The target is an Hpt domain protein from Thalassovita: MINWERVQELYTELGAAEFSEVMEQLLDELHPIVEKLQAPDPLTVEADLHRLKSAAMNLGFADLADKCREVERHVQGLNTLHLKDTQEAAAPLHALLQCFDRSISVFDGEWSVHVAA

The starting nanobody, numbered sequentially along its chain, is: QVQLVESGGGVVQPGRSLRLSCAASGSTFNITLMGWYRQAPGKQRELVASILSIDDSTNYADSVKGRFTISRDNSKNTMYLQMNSLKPEDTAVYYCYAFERPAGTWRLFKGEGYWGQGTQVTVSS

Predicted starting complex, target first:
């Protein structure tokens, strides 16, 4: 679910005093993208997924990044086949949003044990 | 406040099984995650398994995948860890853990964790 090695790298780099503040800033990069994907724009959905994937990797949300990659490939396939807009991506996008919620819950409940000395 | 009490630890031979139980009491309404951690002598406490309350999705340490199973009963006041094919490396104090946080928030650092007192598991011939 979470890349704890990445999270530990951030904790070591930043130190305890700044870790929580920086993690919230990284999460803030995801918020507007996730909100937009709740009502996806067919013109930008592929780029939005790519941006979300990159931000998830920075935060250490590994399963979210993998899900973004999977949905991104799905959307690219629809475009290649000249299919309709992003309506056929609704179920995969819903699963991605659920993955985001789960990732937050796991991170919040487990981070302190993974970074504790 | 949440109170956690573990049971089911003991001394067993390699290859045998144990089942740990964790009873939660008190204000359990906002518990979003429960889990098992373990600490062997001279080592740091490590995650063994966790389970999310919303959909029972699970997460396991690589060292226990395929051997251990975390579960909850329908009342959601008791969590279990079924430990099969036990190895000497599994010897540790096992701690029940519960975490509460407000539902529906996309913020971090908004919850609180609770620990049990621990139960000893010893795998030795």
């Amino acid at each position: 679910m979470i890349n704890w090695e990445r999270v530990q790298e951030l904790y070591t780099e930043l130190g305890a005093a700044e870790f929580s503040e920086v993690m919230e800033q990284l999460l803030d990069e995801l918020h507007p993208i996730v909100e937009k994907l709740q009502a996806p724009d067919p013109l930008t959905v592929e780029a939005d997924l790519h941006r979300l994937k990159s931000a998830a990797m920075n935060l250490g949300f590994a399963d979210l990044a993998d899900k973004c990659r999977e949905v991104e490939r799905h959307v690219q396939g629809l475009n290649t086949l000249h299919l309709k807009d992003t309506q056929e991506a609704a179920a995969p996008l819903h699963a991605l949003l659920q993955c985001f919620d789960r990732s937050i819950s796991v991170f919040d409940g487990e981070w302190s044990v993974h970074v504790a000395a | 406040q949440v109170q956690l009490v573990e049971s089911g630890g003991g001394v067993v031979q390699p290859g045998r099984s144990l089942r740990l139980s964790c009873a939660a009491s008190g204000s359990t309404f906002n518990i979003t995650l429960m889990g098992w951690y373990r600490q062997a002598p001279g080592k740091q406490r490590e995650l063994v398994a966790s389970i999310l309350s919303i959909d029972d999705s699970t997460n396991y340490a690589d060292s226990v995948k395929g051997r251990f199973t975390i579960s909850r009963d329908n009342s959601k006041n008791t969590m279990y860890l079924q430990m099969n094919s036990l190895k000497p490396e599994d010897t540790a104090v096992y701690y029940c853990y519960a975490f509460e946080r407000p539902a529906g928030t996309w913020r971090l650092f908004k919850g609180e964790g609770y620990w049990g007192q621990g139960t000893q598991v010893t795998v030795s011939s």

All structures and binding changes described here are computational predictions, not experimental observations.

Engineered into the starting design, D55S+L108F+F109L greatly loosens predicted binding. Originally, binder D55 in CDR2 forms a salt bridge with target R102, while L108 and F109 in CDR3 cover a hydrophobic patch that includes target M23 and F107. The mutant cannot be placed reliably, so the cost of removing the charge cannot be separated from that of reshaping the hydrophobic pair.

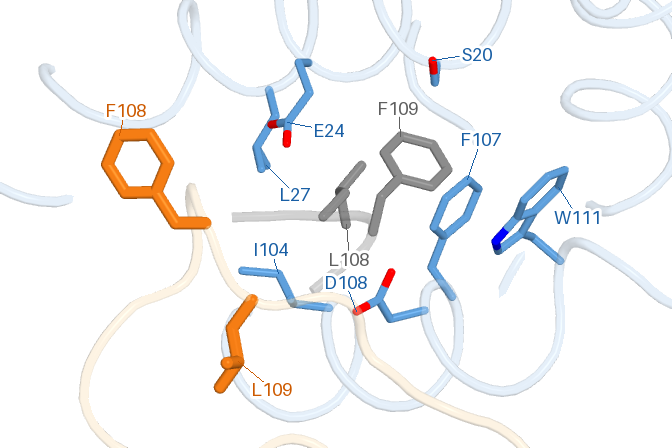
L108F+F109L overlaid on the starting pose near target L27, F107 and W111, with old side chains gray, new ones orange and target residues blue. Throughout, dashed lines are the polar contacts of just the one model drawn; the text goes by what most predictions agree on, which may be fewer bonds.

Under L33H+F109Y, predicted binding is far worse than for the starting design. Binder L33 in CDR1 originally rests against target V106 and E110, and binder F109 sits among target F19, M23, F107 and W111. Both mutations add polar groups that may be costly to bury, although no dependable structure emerges to support this.

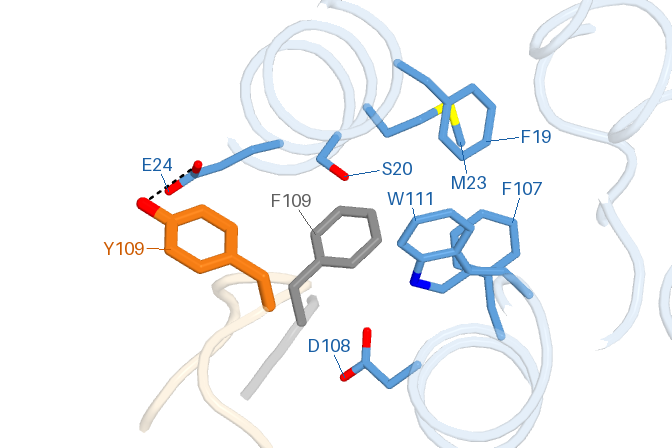
F109Y beside target F19, M23, F107 and W111.

T28I+F29V+F109G appears to impair modelled binding severely and leaves the binding geometry unresolved. Binder T28 and F29 make no persistent target contact in the starting design. The likeliest cause is therefore glycine at 109, which removes a well-packed ring and makes the loop more flexible, though an effect on CDR1 shape remains possible.

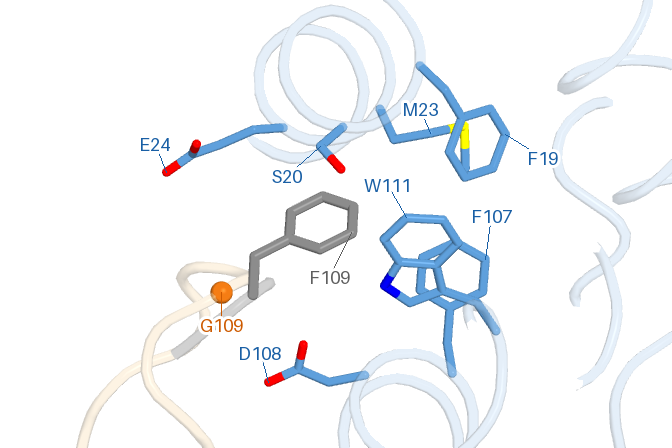
F109G beside target F19, M23, F107 and W111.

L52I+W106M+F109L leaves the nanobody about as good a binder in the prediction, and the starting design remains the running best. Binder L109 retains packing with target M23, F107 and W111 and the backbone hydrogen bond to target D108, so a ring is not essential in this combination. Binder M106 loses the tryptophan's contacts around target H31, V34 and F100, while binder I52 exchanges target V106 for S105. New packing, including binder I54 against target D101, may offset the losses.

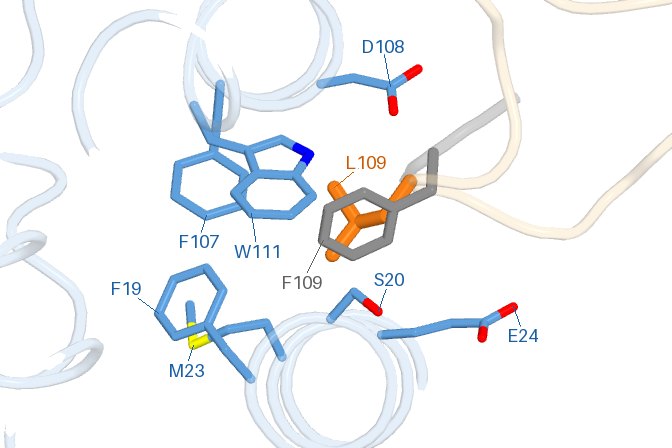
F109L beside target M23, F107, D108 and W111.

Engineered into the running best, L33Q+R107G+F109T sharply loosens predicted binding. The mutations remove the salt bridge from binder R107 to target D28 and put polar side chains at two packing positions. Any of these could contribute, and the modelled complex is too uncertain to distinguish them.

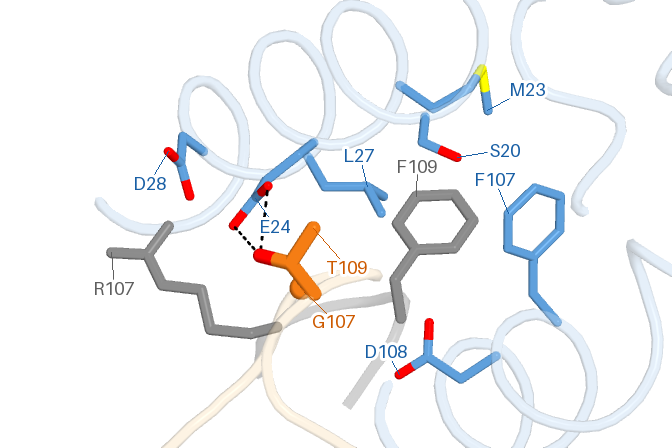
R107G+F109T near target M23, L27, D28 and F107.

Under F109I+G111Q, computed binding is much worse, with no well-defined pose. Isoleucine is hydrophobic, but its branch near the backbone may fit poorly against target M23 and F107. Binder G111 only grazes target D108, yet a larger residue there could crowd the loop or alter its path.

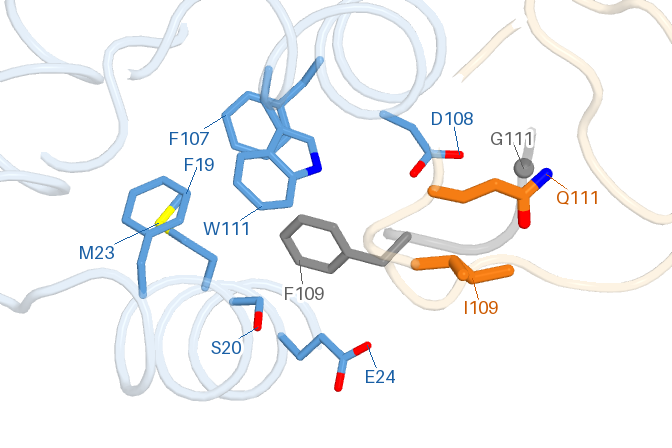
F109I+G111Q near target M23, F107, D108 and W111.

N59R+G111T appears to impair predicted binding greatly. In the running best, binder N59 and G111 make only marginal contact with target E110 and D108, respectively, and the mutant has no trustworthy placement. The contacts do not explain the loss, although a second setback involving G111 suggests that the loop may need glycine there.

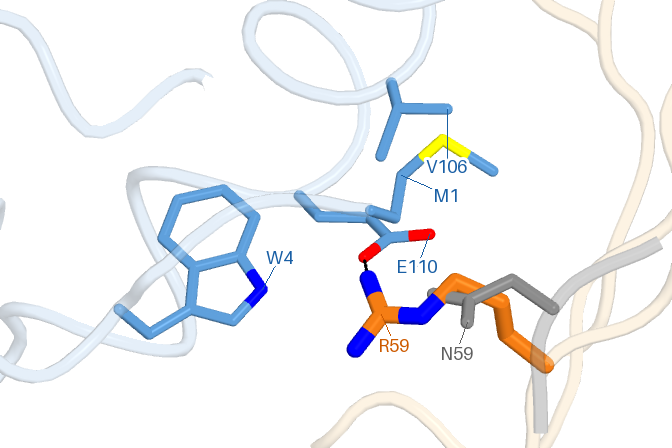
N59R near target M1, W4, V106 and E110.

L33T+L52M+S57N is predicted to leave the nanobody a far weaker binder, with an uncertain orientation. Binder L33 and L52 originally share target V106, while L52 and, faintly, S57 meet target R102. Replacing both leucines may disturb this shared hydrophobic contact, but no single mutation is isolated.

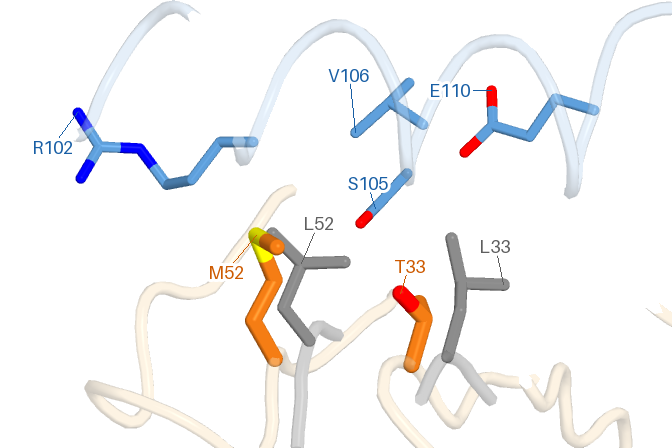
L33T+L52M near target R102, S105, V106 and E110.

Engineered into the running best, L52A+F99Y tightens predicted binding, and both mutations are carried forward. Binder Y99 in CDR3 keeps the ring's packing against target D108 and G109, reaches target S105 and adds a hydrogen bond to D108, which suggests that a hydroxyl suits this polar surface. The smaller binder A52 retains target R102 but gives up V106. Elsewhere, binder T32 gains a hydrogen bond to target S105 and binder I54 meets target Q98 and D101, while binder R101 loses its salt bridge to target D108. The gain may thus have several sources.

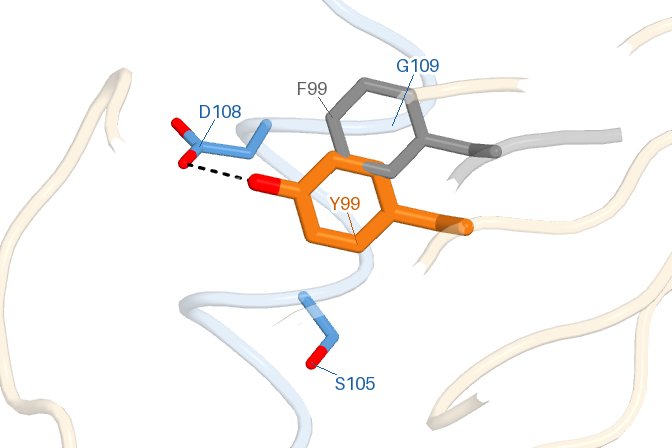
F99Y beside target S105, D108 and G109.

Under T32L+L33N+W106R, predicted binding is far worse than for the new running best, and no reliable complex emerges. Binder W106 in CDR3 had lain against target V34, F100 and I104, a hydrophobic surface that probably suits charged arginine poorly. In addition, binder L32 lacks threonine's hydroxyl, and N33 puts a polar group where leucine met target V106.

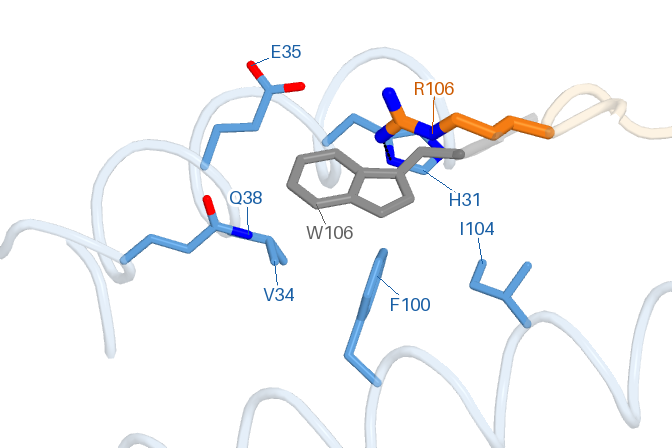
W106R near target H31, V34, F100 and I104.

T32V+A52L+W106F appears to improve modelled binding and becomes the running best. Binder F106 preserves the backbone hydrogen bond to target H31 and the packing with V34, F100 and I104, and also lies against target L97 and D101. The restored binder L52 regains target V106, and binder V32 trades a hydrogen bond to target S105 for packing. The backbone of binder G104 also gains a hydrogen bond to target D101. A better hydrophobic fit is plausible, but the credit belongs to the combination.

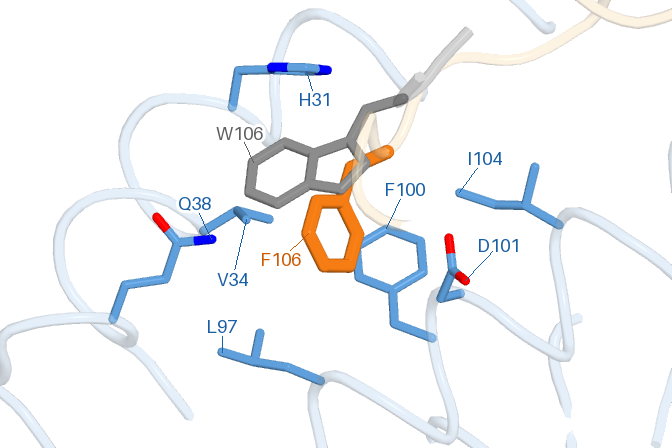
W106F among target H31, V34, L97, F100 and I104.

N59K+K110N is expected to leave the nanobody a much weaker binder. Binder K59 gains a salt bridge to target E110, while binder position 110 exchanges its salt bridge to target E24 for a backbone hydrogen bond to target D108. These trades do not explain the size of the loss. Indirect effects may contribute, since binder Y99 loses its hydrogen bond to target D108 and binder R107 disengages from target D28 and H31.

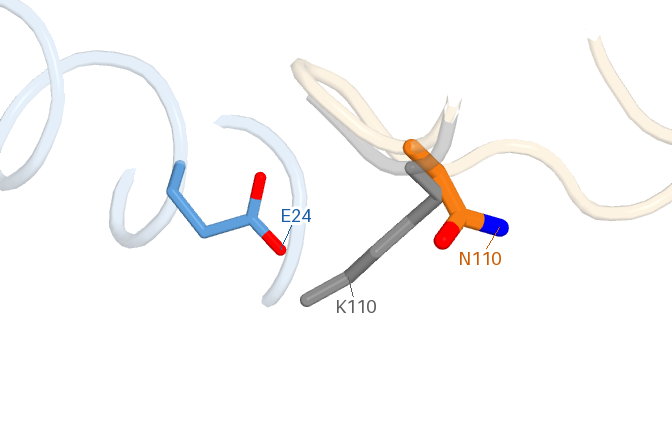
K110N near target E24.

Engineered into the running best, D55S+T105A greatly loosens computed binding and leaves the pose in doubt. Binder T105 only brushes target H31 and D101, whereas binder D55 pairs with target R102. Loss of that charge is the more evident explanation and agrees with the earlier D55S mutant, although neither tests it alone.

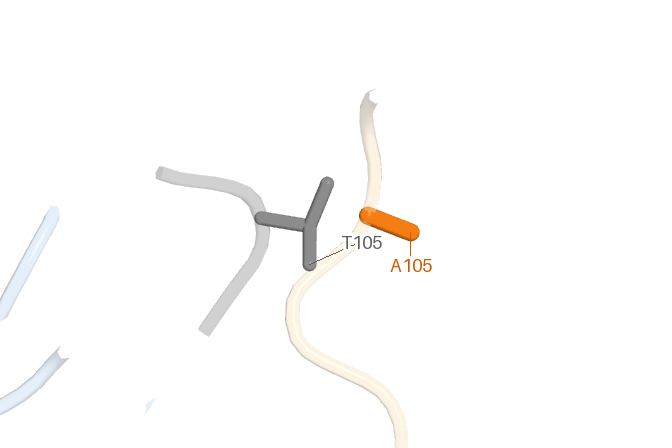
T105A, with no target residue close enough to be drawn.

Under D55E+K110T, predicted binding is better, and the pair joins the running best. Binder E55 keeps the salt bridge to target R102 and also packs against it, plausibly through its extra methylene group, while binder I54 loses that contact. Binder T110 gives up the salt bridge to target E24 and scarcely reaches the target. That bridge is therefore dispensable here, although either mutation could supply the gain.

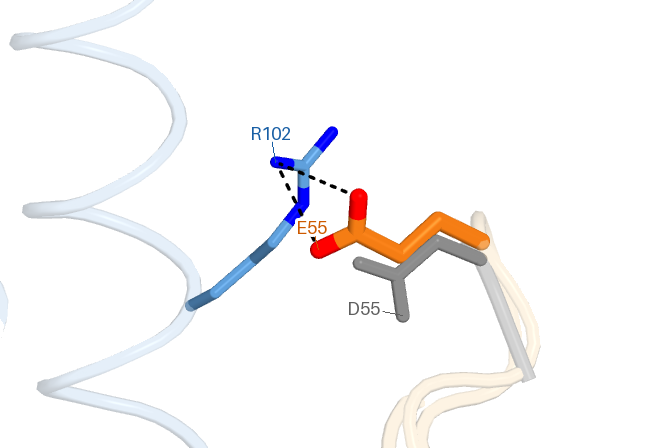
D55E beside target R102.

L33F+N59P appears to impair predicted binding severely. Binder F33 keeps target E110 but loses G109, and binder P59 makes no lasting contact. Binder L52 also loses target R102, and binder R107 its salt bridge to target D28. The bulky ring may displace the nanobody, or proline may distort the CDR2 backbone.

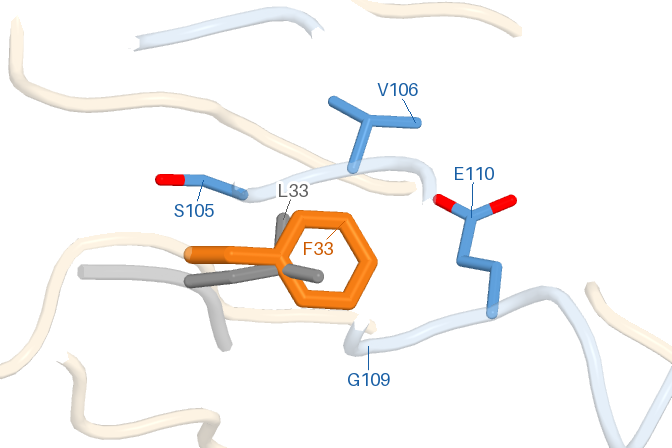
L33F near target S105, V106, G109 and E110.

A103H+R107S+F109K leaves the nanobody a far weaker binder in the prediction, without a credible bound structure. Lysine at binder 109 would bring a charge into the hydrophobic patch at target M23, F107 and W111, which is probably costly. Binder S107 also cannot form a salt bridge with target D28, and binder H103 adds bulk near target D101.

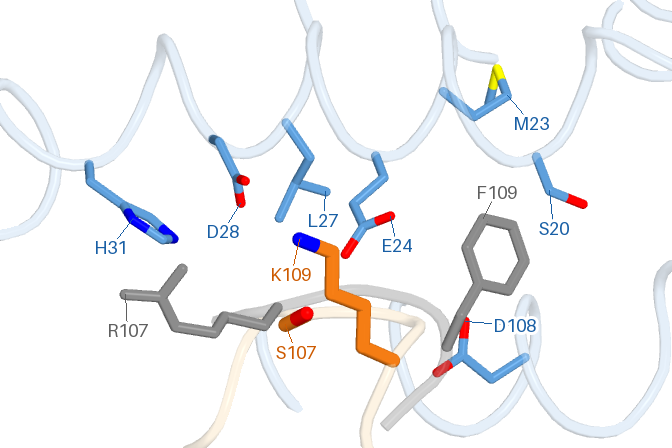
R107S+F109K overlaid on the running best's pose near target M23, E24, D28 and H31.

The best design overall carries T32V+D55E+F99Y+W106F+K110T, has a confidently modelled interface and is predicted to bind far better than the starting nanobody. Its sequence is: QVQLVESGGGVVQPGRSLRLSCAASGSTFNIVLMGWYRQAPGKQRELVASILSIEDSTNYADSVKGRFTISRDNSKNTMYLQMNSLKPEDTAVYYCYAYERPAGTFRLFTGEGYWGQGTQVTVSS

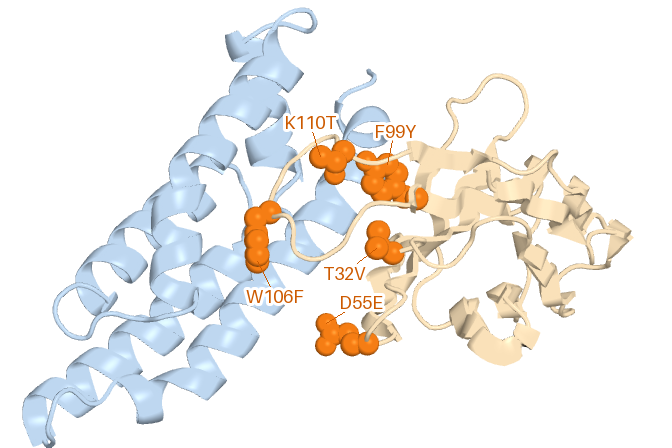
The final complex, with the target pale blue, the binder pale orange and side chains that differ from the start as orange spheres.

Against this target, the predictions favor a CDR3 that covers two hydrophobic patches. Binder F106 meets target V34, L97, F100 and I104, while binder L108 and F109 together cover target M23, L27, F107 and W111. Backbone hydrogen bonds to target H31, D101 and D108 anchor the loop. Complementary charges flank these contacts, with an acid at binder 55 facing target R102, binder R107 facing target D28, and binder R101 facing target D101. Along the target helix from R102 to E110, the favored design has tyrosine at binder 99 and moderately sized aliphatic residues at 32, 33 and 52, supported by hydrogen bonds from binder S50 and Y97.

Because every mutant combines mutations, the features to avoid are inferences. The predictions disfavor polar, charged or very small residues at binder 109, where only leucine substitutes without loss, and only in one combination. They also disfavor arginine at binder 106, removal of the charge at 55 or 107, and the tested replacements of binder L33, N59 and G111.